# Editing a minibinder against a Clostridiaceae transcriptional repressor

The target is a transcriptional repressor from a Clostridiaceae bacterium.

Target sequence: MTDQIKNLKETLQAKNIRLSHQRLKVLEYLAQNKTHPSADEIYSALQKDLPSLSRATVYNTLHMLQEAGLVNVVSIEDSENRYEILTESHGHFQCTSCKKIFDFSLNMKEIESTDLADFEIKERDVYFRGLCPDCCEAGRKTSHK

Starting binder: QRRFPHLSEEELDRRADEVLERYQHNPRFMRRVHRMPPAHFAERLILLGAVMDGRSPAAVIAQ

The two are predicted to dock like this:
């Protein structure tokens, strides 16, 4: 946790990006909360300690961090954008029942197709939709028993 | 290119937040917000709000 935040601050300095105290708190919130929050959730959580925080500051900060490659946007369906610290490549699974998002590890480099042999792939995103174990088990228990 | 050179960043953010508060439940507005680049973000919001209000951008800039 603290090491991730320290590494993020070093990356910002290397990119000549300076963050105000409020904007640094947005970054720290994402590093400390792996819940894939929306901008409104980030705003509501931080406003308690930063009463002068504006929604515009939160959105602008997230867009700056995304452009800098420090934050990833998770957008599944037409749902509200959610945010996470960009670290190692990983996939996202959304349960269509409870709407929770689960991270999972995979080797993105092994996801290839000969149909793309002459293409330059700049970005890989993997997401699945279905039922998480809890929702799948709940459905089985209510069907005929 | 700054459109509101007489306003501080704090004042720009305050005006932009008023626009977000007014239009945050409008899907067309929010699709524009999500596509905005970070450069001059608050100014872009203020001007989008002027368009949504049917106001002249020049009048908004003069304030």
């Amino acid at each position: 946790m603290t090491d991730q935040i320290k590494n993020l601050k070093e990356t910002l300095q290397a990119k000549n990006i300076r963050l105000s105290h409020q904007r640094l708190k947005v970054l720290e919130y994402l590093a400390q909360n792996k819940t894939h929050p929306s901008a409104d959730e980030i705003y509501s959580a931080l406003q308690k300690d930063l009463p002068s925080l504006s929604r515009a500051t939160v959105y602008n900060t997230l867009h700056m961090l995304q452009e800098a490659g420090l934050v990833n946007v998770v957008s599944i369906e037409d749902s509200e954008n959610r945010y996470e610290i960009l670290t190692e490549s990983h996939g996202h699974f959304q349960c269509t029942s409870c709407k929770k998002i689960f991270d999972f590890s995979l080797n993105m480099k092994e996801i290839e197709s000969t149909d793309l042999a002459d293409f330059e792939i700049k970005e890989r995103d993997v997401y699945f939709r279905g039922l998480c174990p809890d929702c799948c088990e709940a459905g089985r228990k209510t069907s005929h028993k | 290119q700054r459109r509101f050179p007489h306003l501080s960043e704090e004042e720009l953010d305050r005006r932009a937040d008023e626009v977000l508060e007014r239009y945050q439940h409008n899907p067309r507005f929010m699709r524009r917000v999500h596509r905005m680049p970070p450069a001059h973000f608050a100014e872009r919001l203020i001007l989008l709000g002027a368009v949504m209000d049917g106001r002249s951008p020049a009048a908004v800039i003069a304030q």

All structures and binding outcomes here are computed predictions, not measurements.

## 1. Leu20→Tyr

The first template, meaning the best design so far, is the starting binder. Its Leu20, in helix 1 against the target's Arg55, Ala56 and Tyr59, becomes tyrosine. The predicted grip loosens. No reliable binding pose emerges, perhaps because the ring is too bulky.

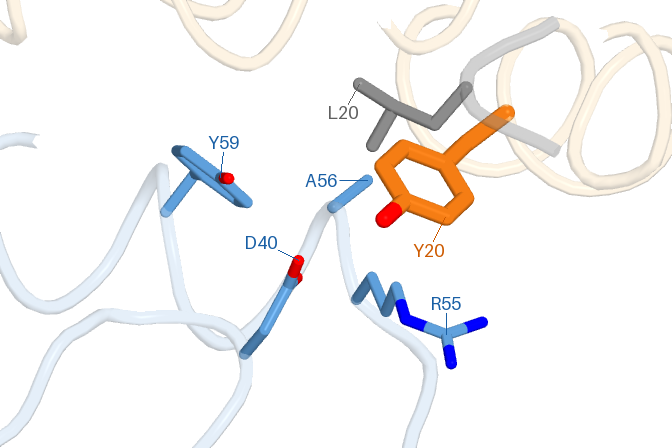
Leu20→Tyr, with the old side chain gray, the new one orange, and target Asp40, Arg55, Ala56 and Tyr59 blue. Here and below, any dashes link polar atoms that lie close in one sampled model; the text counts only contacts that most of the models share.

## 2. Met30→Phe and Leu45→Asn

Binder Met30, in helix 2, rests on target Tyr59, while Leu45, in helix 3, grazes target Ala56. Swapping in phenylalanine and asparagine has a negative computed effect on binding. The pose is uncertain, and either edit could be responsible.

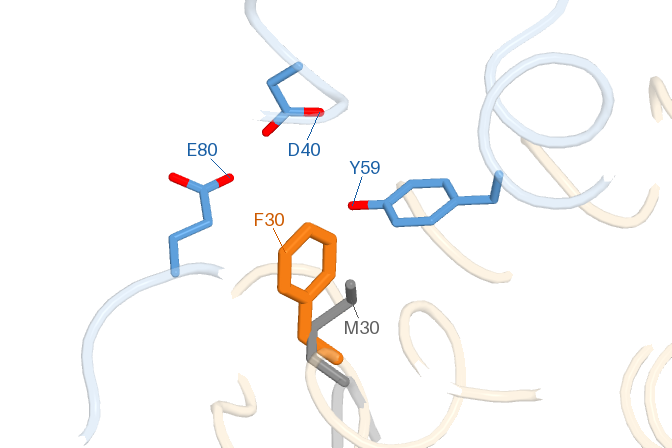
Met30→Phe, overlaid on the template's pose, near target Asp40, Tyr59 and Glu80.

## 3. Asp13→Glu

Binder Asp13, in helix 1, hydrogen-bonds to target Thr57. Relative to the template, the glutamate variant is predicted to bind worse. Its contacts cannot be assigned reliably, but with the charge unchanged, extra length is the likely problem.

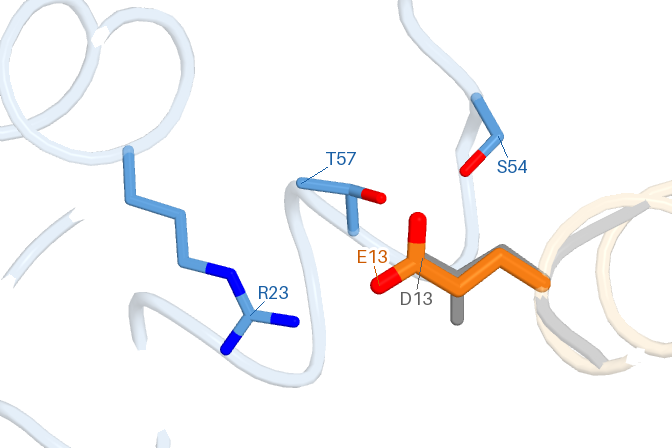
Asp13→Glu, overlaid on the template's pose, near target Arg23, Ser54 and Thr57.

## 4. Pro38→Met

Pro38, in a binder loop, lies against target His63, Met64 and Glu67, and its backbone hydrogen-bonds to target Asn60. With methionine here, the modelled binder associates less readily. It finds no dependable pose; a long side chain may not fit.

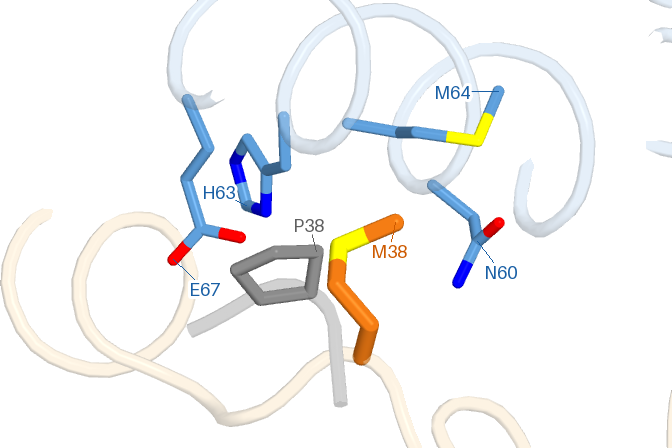
Pro38→Met beside target Asn60, His63, Met64 and Glu67.

## 5. Leu20→Val

Valine shortens binder Leu20 where it meets target Arg55, Ala56 and Tyr59. Predicted association is disfavored relative to the template. The placement is again unclear, but losses with both larger and smaller residues suggest that leucine's shape suits this spot.

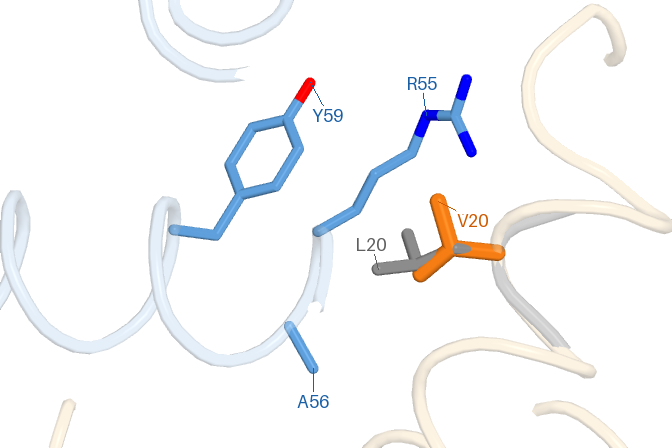
Leu20→Val, overlaid on the template's pose, near target Arg55, Ala56 and Tyr59.

## 6. Ala39→Glu

Binder Ala39, a loop residue without consistent target contact, becomes glutamate. The predicted grip tightens greatly, and this variant becomes the template.

The contacts do not explain the gain. Glu39 sits near target Glu67, where like charges should repel, and binder His34 stops resting on target Tyr59.

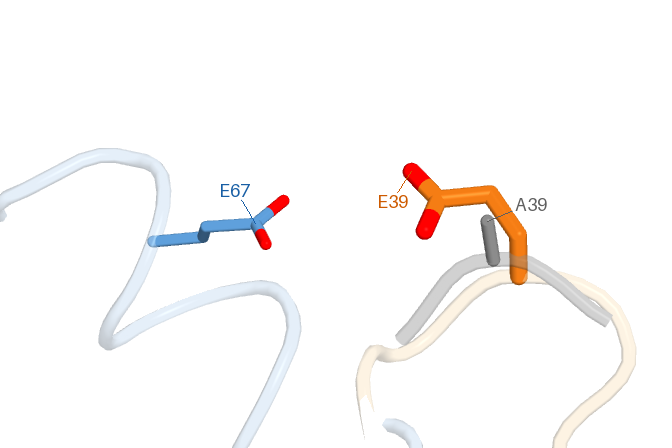
Ala39→Glu beside target Glu67.

## 7. Pro38→Ser

Serine replaces binder Pro38 against target His63, Met64 and Glu67. Computed binding is about level with the template, which keeps proline.

Ser38 still touches target His63 and Met64 and hydrogen-bonds to Glu67 through both backbone and side chain. Binder Glu39 no longer sits close to that glutamate. These benefits may only offset the loss of proline's rigidity.

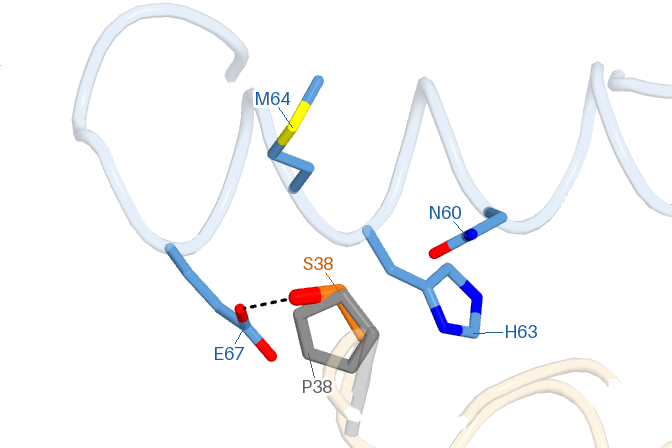
Pro38→Ser beside target Asn60, His63, Met64 and Glu67.

## 8. Gln24→Glu

Binder Gln24, in a loop, only brushes target Asp40. Relative to the template, the glutamate variant is expected to bind better, and the edit carries forward.

Glu24 takes over the salt bridge to target Arg55 from binder Glu21, and binder Asp13 gains a hydrogen bond to target Ser54. The new pairing apparently outweighs repulsion from nearby target Asp40.

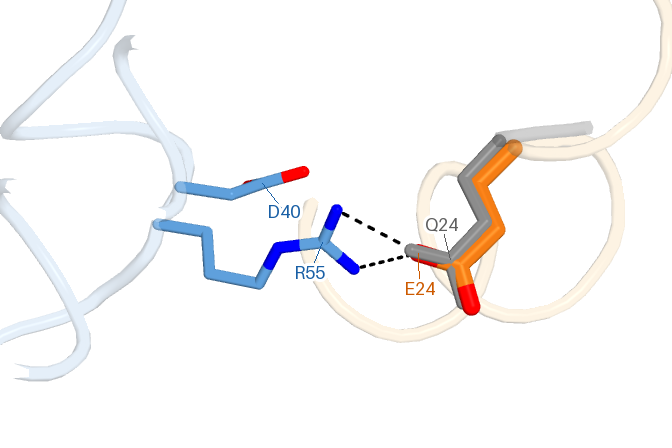
Gln24→Glu beside target Asp40 and Arg55.

## 9. Glu24→Ile

Isoleucine replaces binder Glu24, which pairs with target Arg55 near Asp40. The modelled variant associates far less readily than the template.

Ile24 merely skims target Tyr59. Binder Asp13 loses target Ser54, and binder Leu20 trades target Tyr59 for Ala56. Removing the salt bridge plausibly unsettles helix 1.

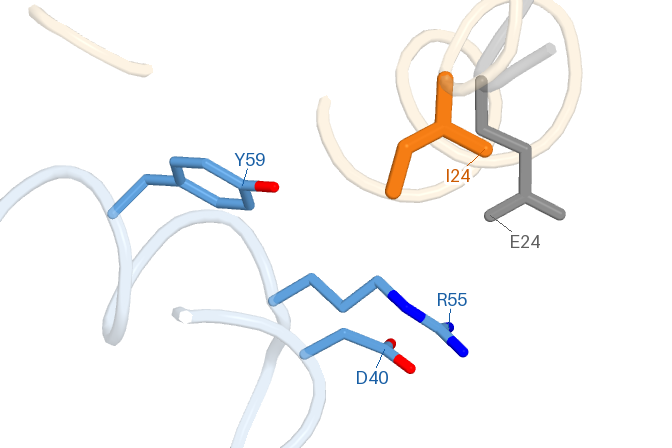
Glu24→Ile beside target Asp40, Arg55 and Tyr59.

## 10. Asp13→Asn and Pro38→Ser

Binder Asp13 hydrogen-bonds to target Ser54 and Thr57, while Pro38 lies against target His63, Met64 and Glu67. With asparagine and serine in their places, predicted association is favored over the template, and both edits carry forward.

Asn13 keeps the bond to target Thr57 and touches Ser54 without bonding. Ser38 again bonds to target Glu67, which is no longer close to binder Glu39. Serine alone was neutral on an earlier template, so the gain may involve Asn13 or the combination.

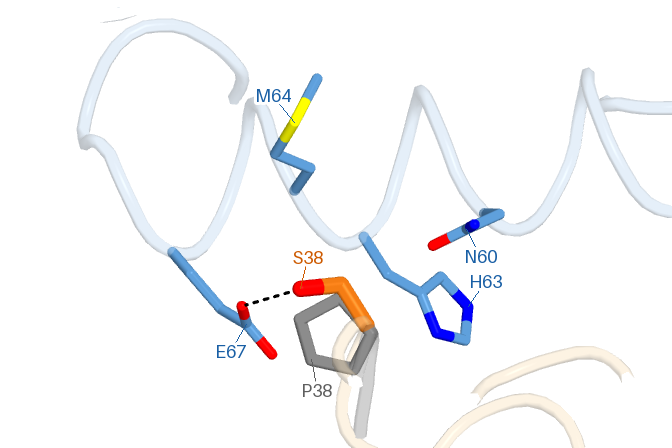
Pro38→Ser among target Asn60, His63, Met64 and Glu67.

## 11. Asp17→Thr

Binder Asp17, in helix 1, touches target Ser54 and Arg55 and hydrogen-bonds to the backbone of Arg55 and Ala56. Changing it to threonine loosens the predicted grip.

Thr17 retains only the contact with target Arg55 and the bond to Ala56. A hydroxyl probably cannot engage neighboring backbone amides as a carboxylate can.

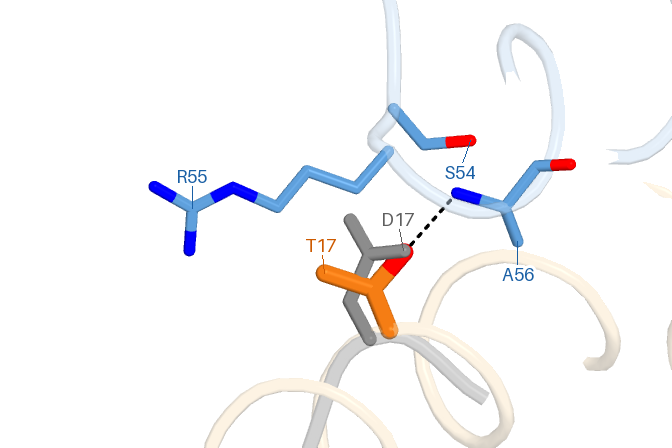
Asp17→Thr beside target Ser54, Arg55 and Ala56.

## 12. Met30→Tyr

Tyrosine replaces binder Met30 against target Tyr59. Compared with the template, the computed effect on binding is negative.

Tyr30 keeps that contact and binder Leu20 gains target Ala56, but binder Glu24 loses its salt bridge to target Arg55. The stiff ring may shift how the binder sits.

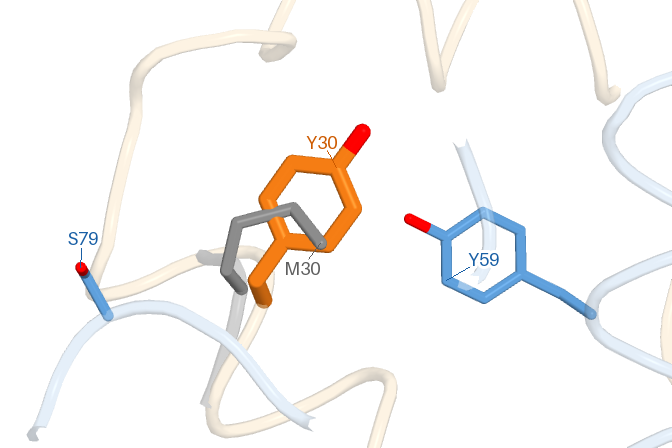
Met30→Tyr beside target Tyr59 and Ser79.

## 13. Val33→Asn

Binder Val33, in helix 2, also leans on target Tyr59. The asparagine variant is predicted to bind worse than the template.

The contact survives, binder Glu9 gains a salt bridge to target Arg23, and binder Leu20 reaches target Ala56. Even so, a polar amide is probably a poorer partner than valine for the aromatic ring.

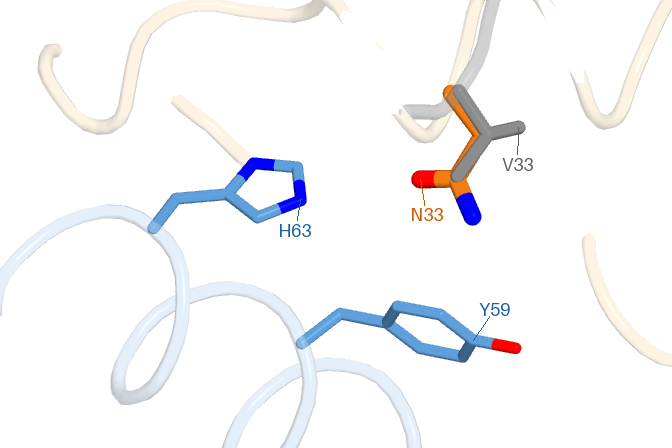
Val33→Asn beside target Tyr59 and His63.

## 14. Glu24→Tyr and Pro37→His

Binder Glu24 pairs with target Arg55, and loop residue Pro37 grazes target Glu67. With tyrosine and histidine there, the modelled binder associates far less readily.

Tyr24 finds no lasting partner, and His37 remains peripheral. Salt bridges from binder Glu21 and Glu9 to target Arg55 and Arg23, respectively, do not compensate. Losing Glu24 is the likelier cause, given variant 9, though His37 may contribute.

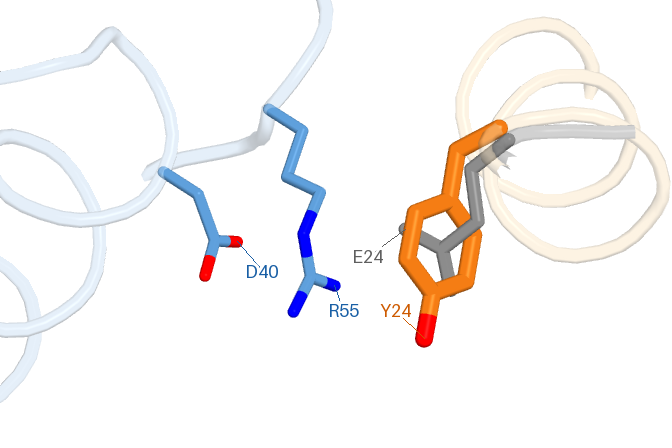
Glu24→Tyr beside target Asp40 and Arg55.

## 15. Met30→Ala

Alanine trims binder Met30 where it meets target Tyr59. Predicted association is disfavored relative to the template.

Ala30 loses the ring and only brushes target Ser79. Since tyrosine also fares worse here, methionine seems to offer a useful mix of reach and flexibility.

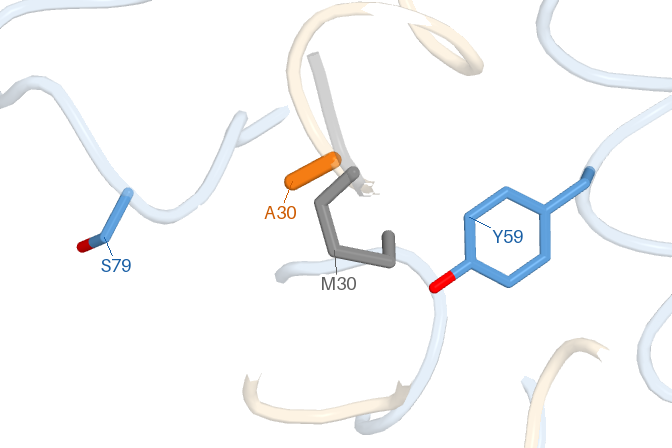
Met30→Ala beside target Tyr59 and Ser79.

## 16. Asp17→Ser and Ser38→Asn

Binder Asp17 holds the target backbone at Arg55 and Ala56, while Ser38 touches target His63 and Met64 and bonds to Glu67. Changing them to serine and asparagine greatly loosens the predicted grip.

No trustworthy pose results. Both hydrogen-bonding sites may be disturbed, but the edits' effects cannot be separated.

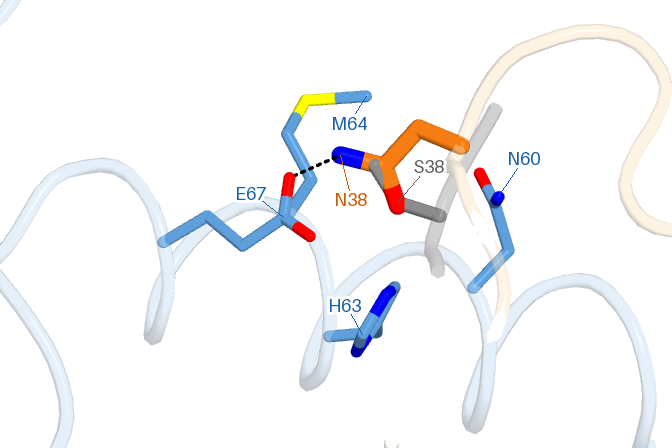
Ser38→Asn beside target Asn60, His63, Met64 and Glu67.

## 17. Asp17→Glu

Glutamate lengthens binder Asp17 at its bonds to the backbone of target Arg55 and Ala56. The computed effect on binding is strongly negative.

Those bonds persist, but packing against target Ser54 and Arg55 disappears, as does binder Asn13's bond to target Thr57. The extra carbon may push helix 1 out of position.

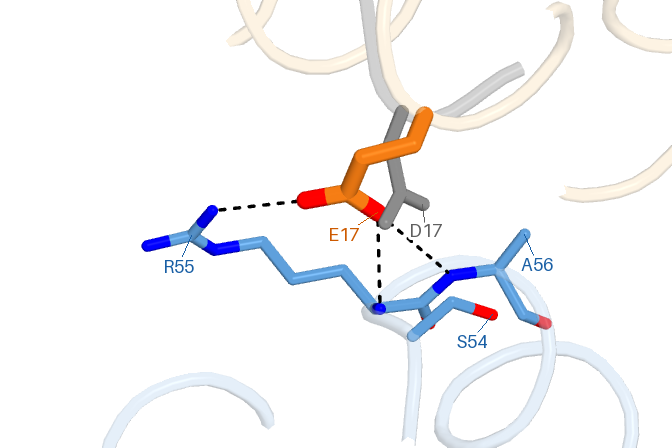
Asp17→Glu beside target Ser54, Arg55 and Ala56.

## 18. Phe41→Leu

Binder Phe41, in helix 3, nestles against target Tyr59, Asn60 and His63. The leucine variant is expected to bind about as well as the template, which stays unchanged.

Leu41 keeps the same partners, and binder Ser38 gains a backbone hydrogen bond to target Asn60. Hydrophobic bulk seems to matter more here than aromaticity.

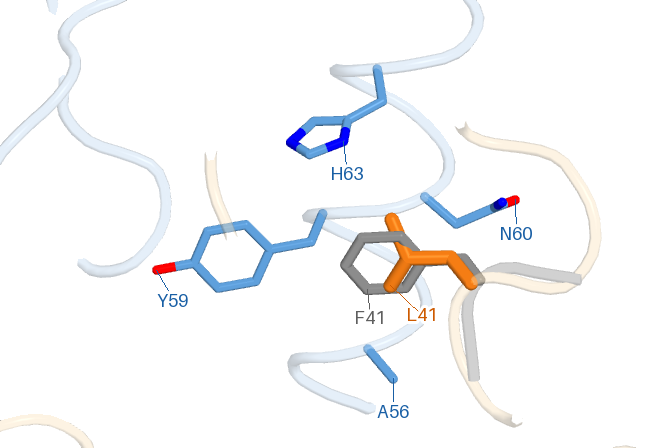
Phe41→Leu beside target Ala56, Tyr59, Asn60 and His63.

## What this target wants from a binder

The best design is variant 10, carrying Asp13→Asn, Gln24→Glu, Pro38→Ser and Ala39→Glu. It has a confidently modelled interface and is predicted to bind far better than the start.

Final binder: QRRFPHLSEEELNRRADEVLERYEHNPRFMRRVHRMPSEHFAERLILLGAVMDGRSPAAVIAQ

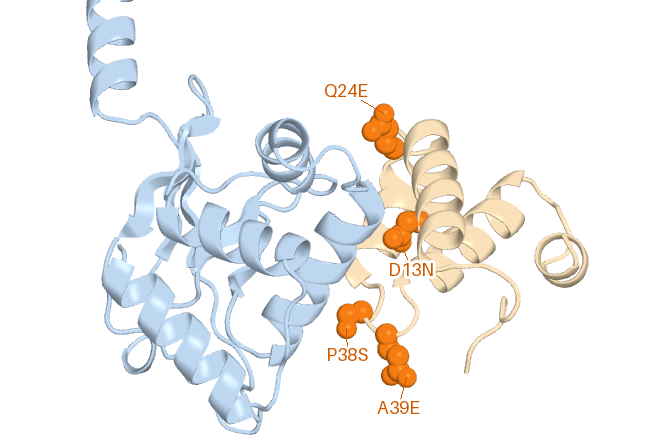
The final complex, with the target pale blue, the binder pale orange, and side chains that differ from the start as orange spheres.

Along the target's Ser54 to Thr57, the predictions favor closely sized binder residues: Asn13 or Asp13 for hydrogen bonding, Asp17 against the backbone, Leu20 for packing, and Glu24 to pair with target Arg55.

Around target Tyr59, they favor hydrophobic side chains: Met30, Val33, and phenylalanine or leucine at binder position 41. Beside target His63, Met64 and Glu67, they favor a compact serine or proline at binder position 38, followed by Glu39, whose large benefit remains unexplained. Binder Arg31 also pairs with target Asp78, and binder His34 bonds to target Ser79 and Asn81, though no edit tests either.

The predictions argue against lengthening binder positions 13 or 17 to glutamate, giving up the carboxylate at 17 or 24, resizing 20 or 30, and making 33 polar.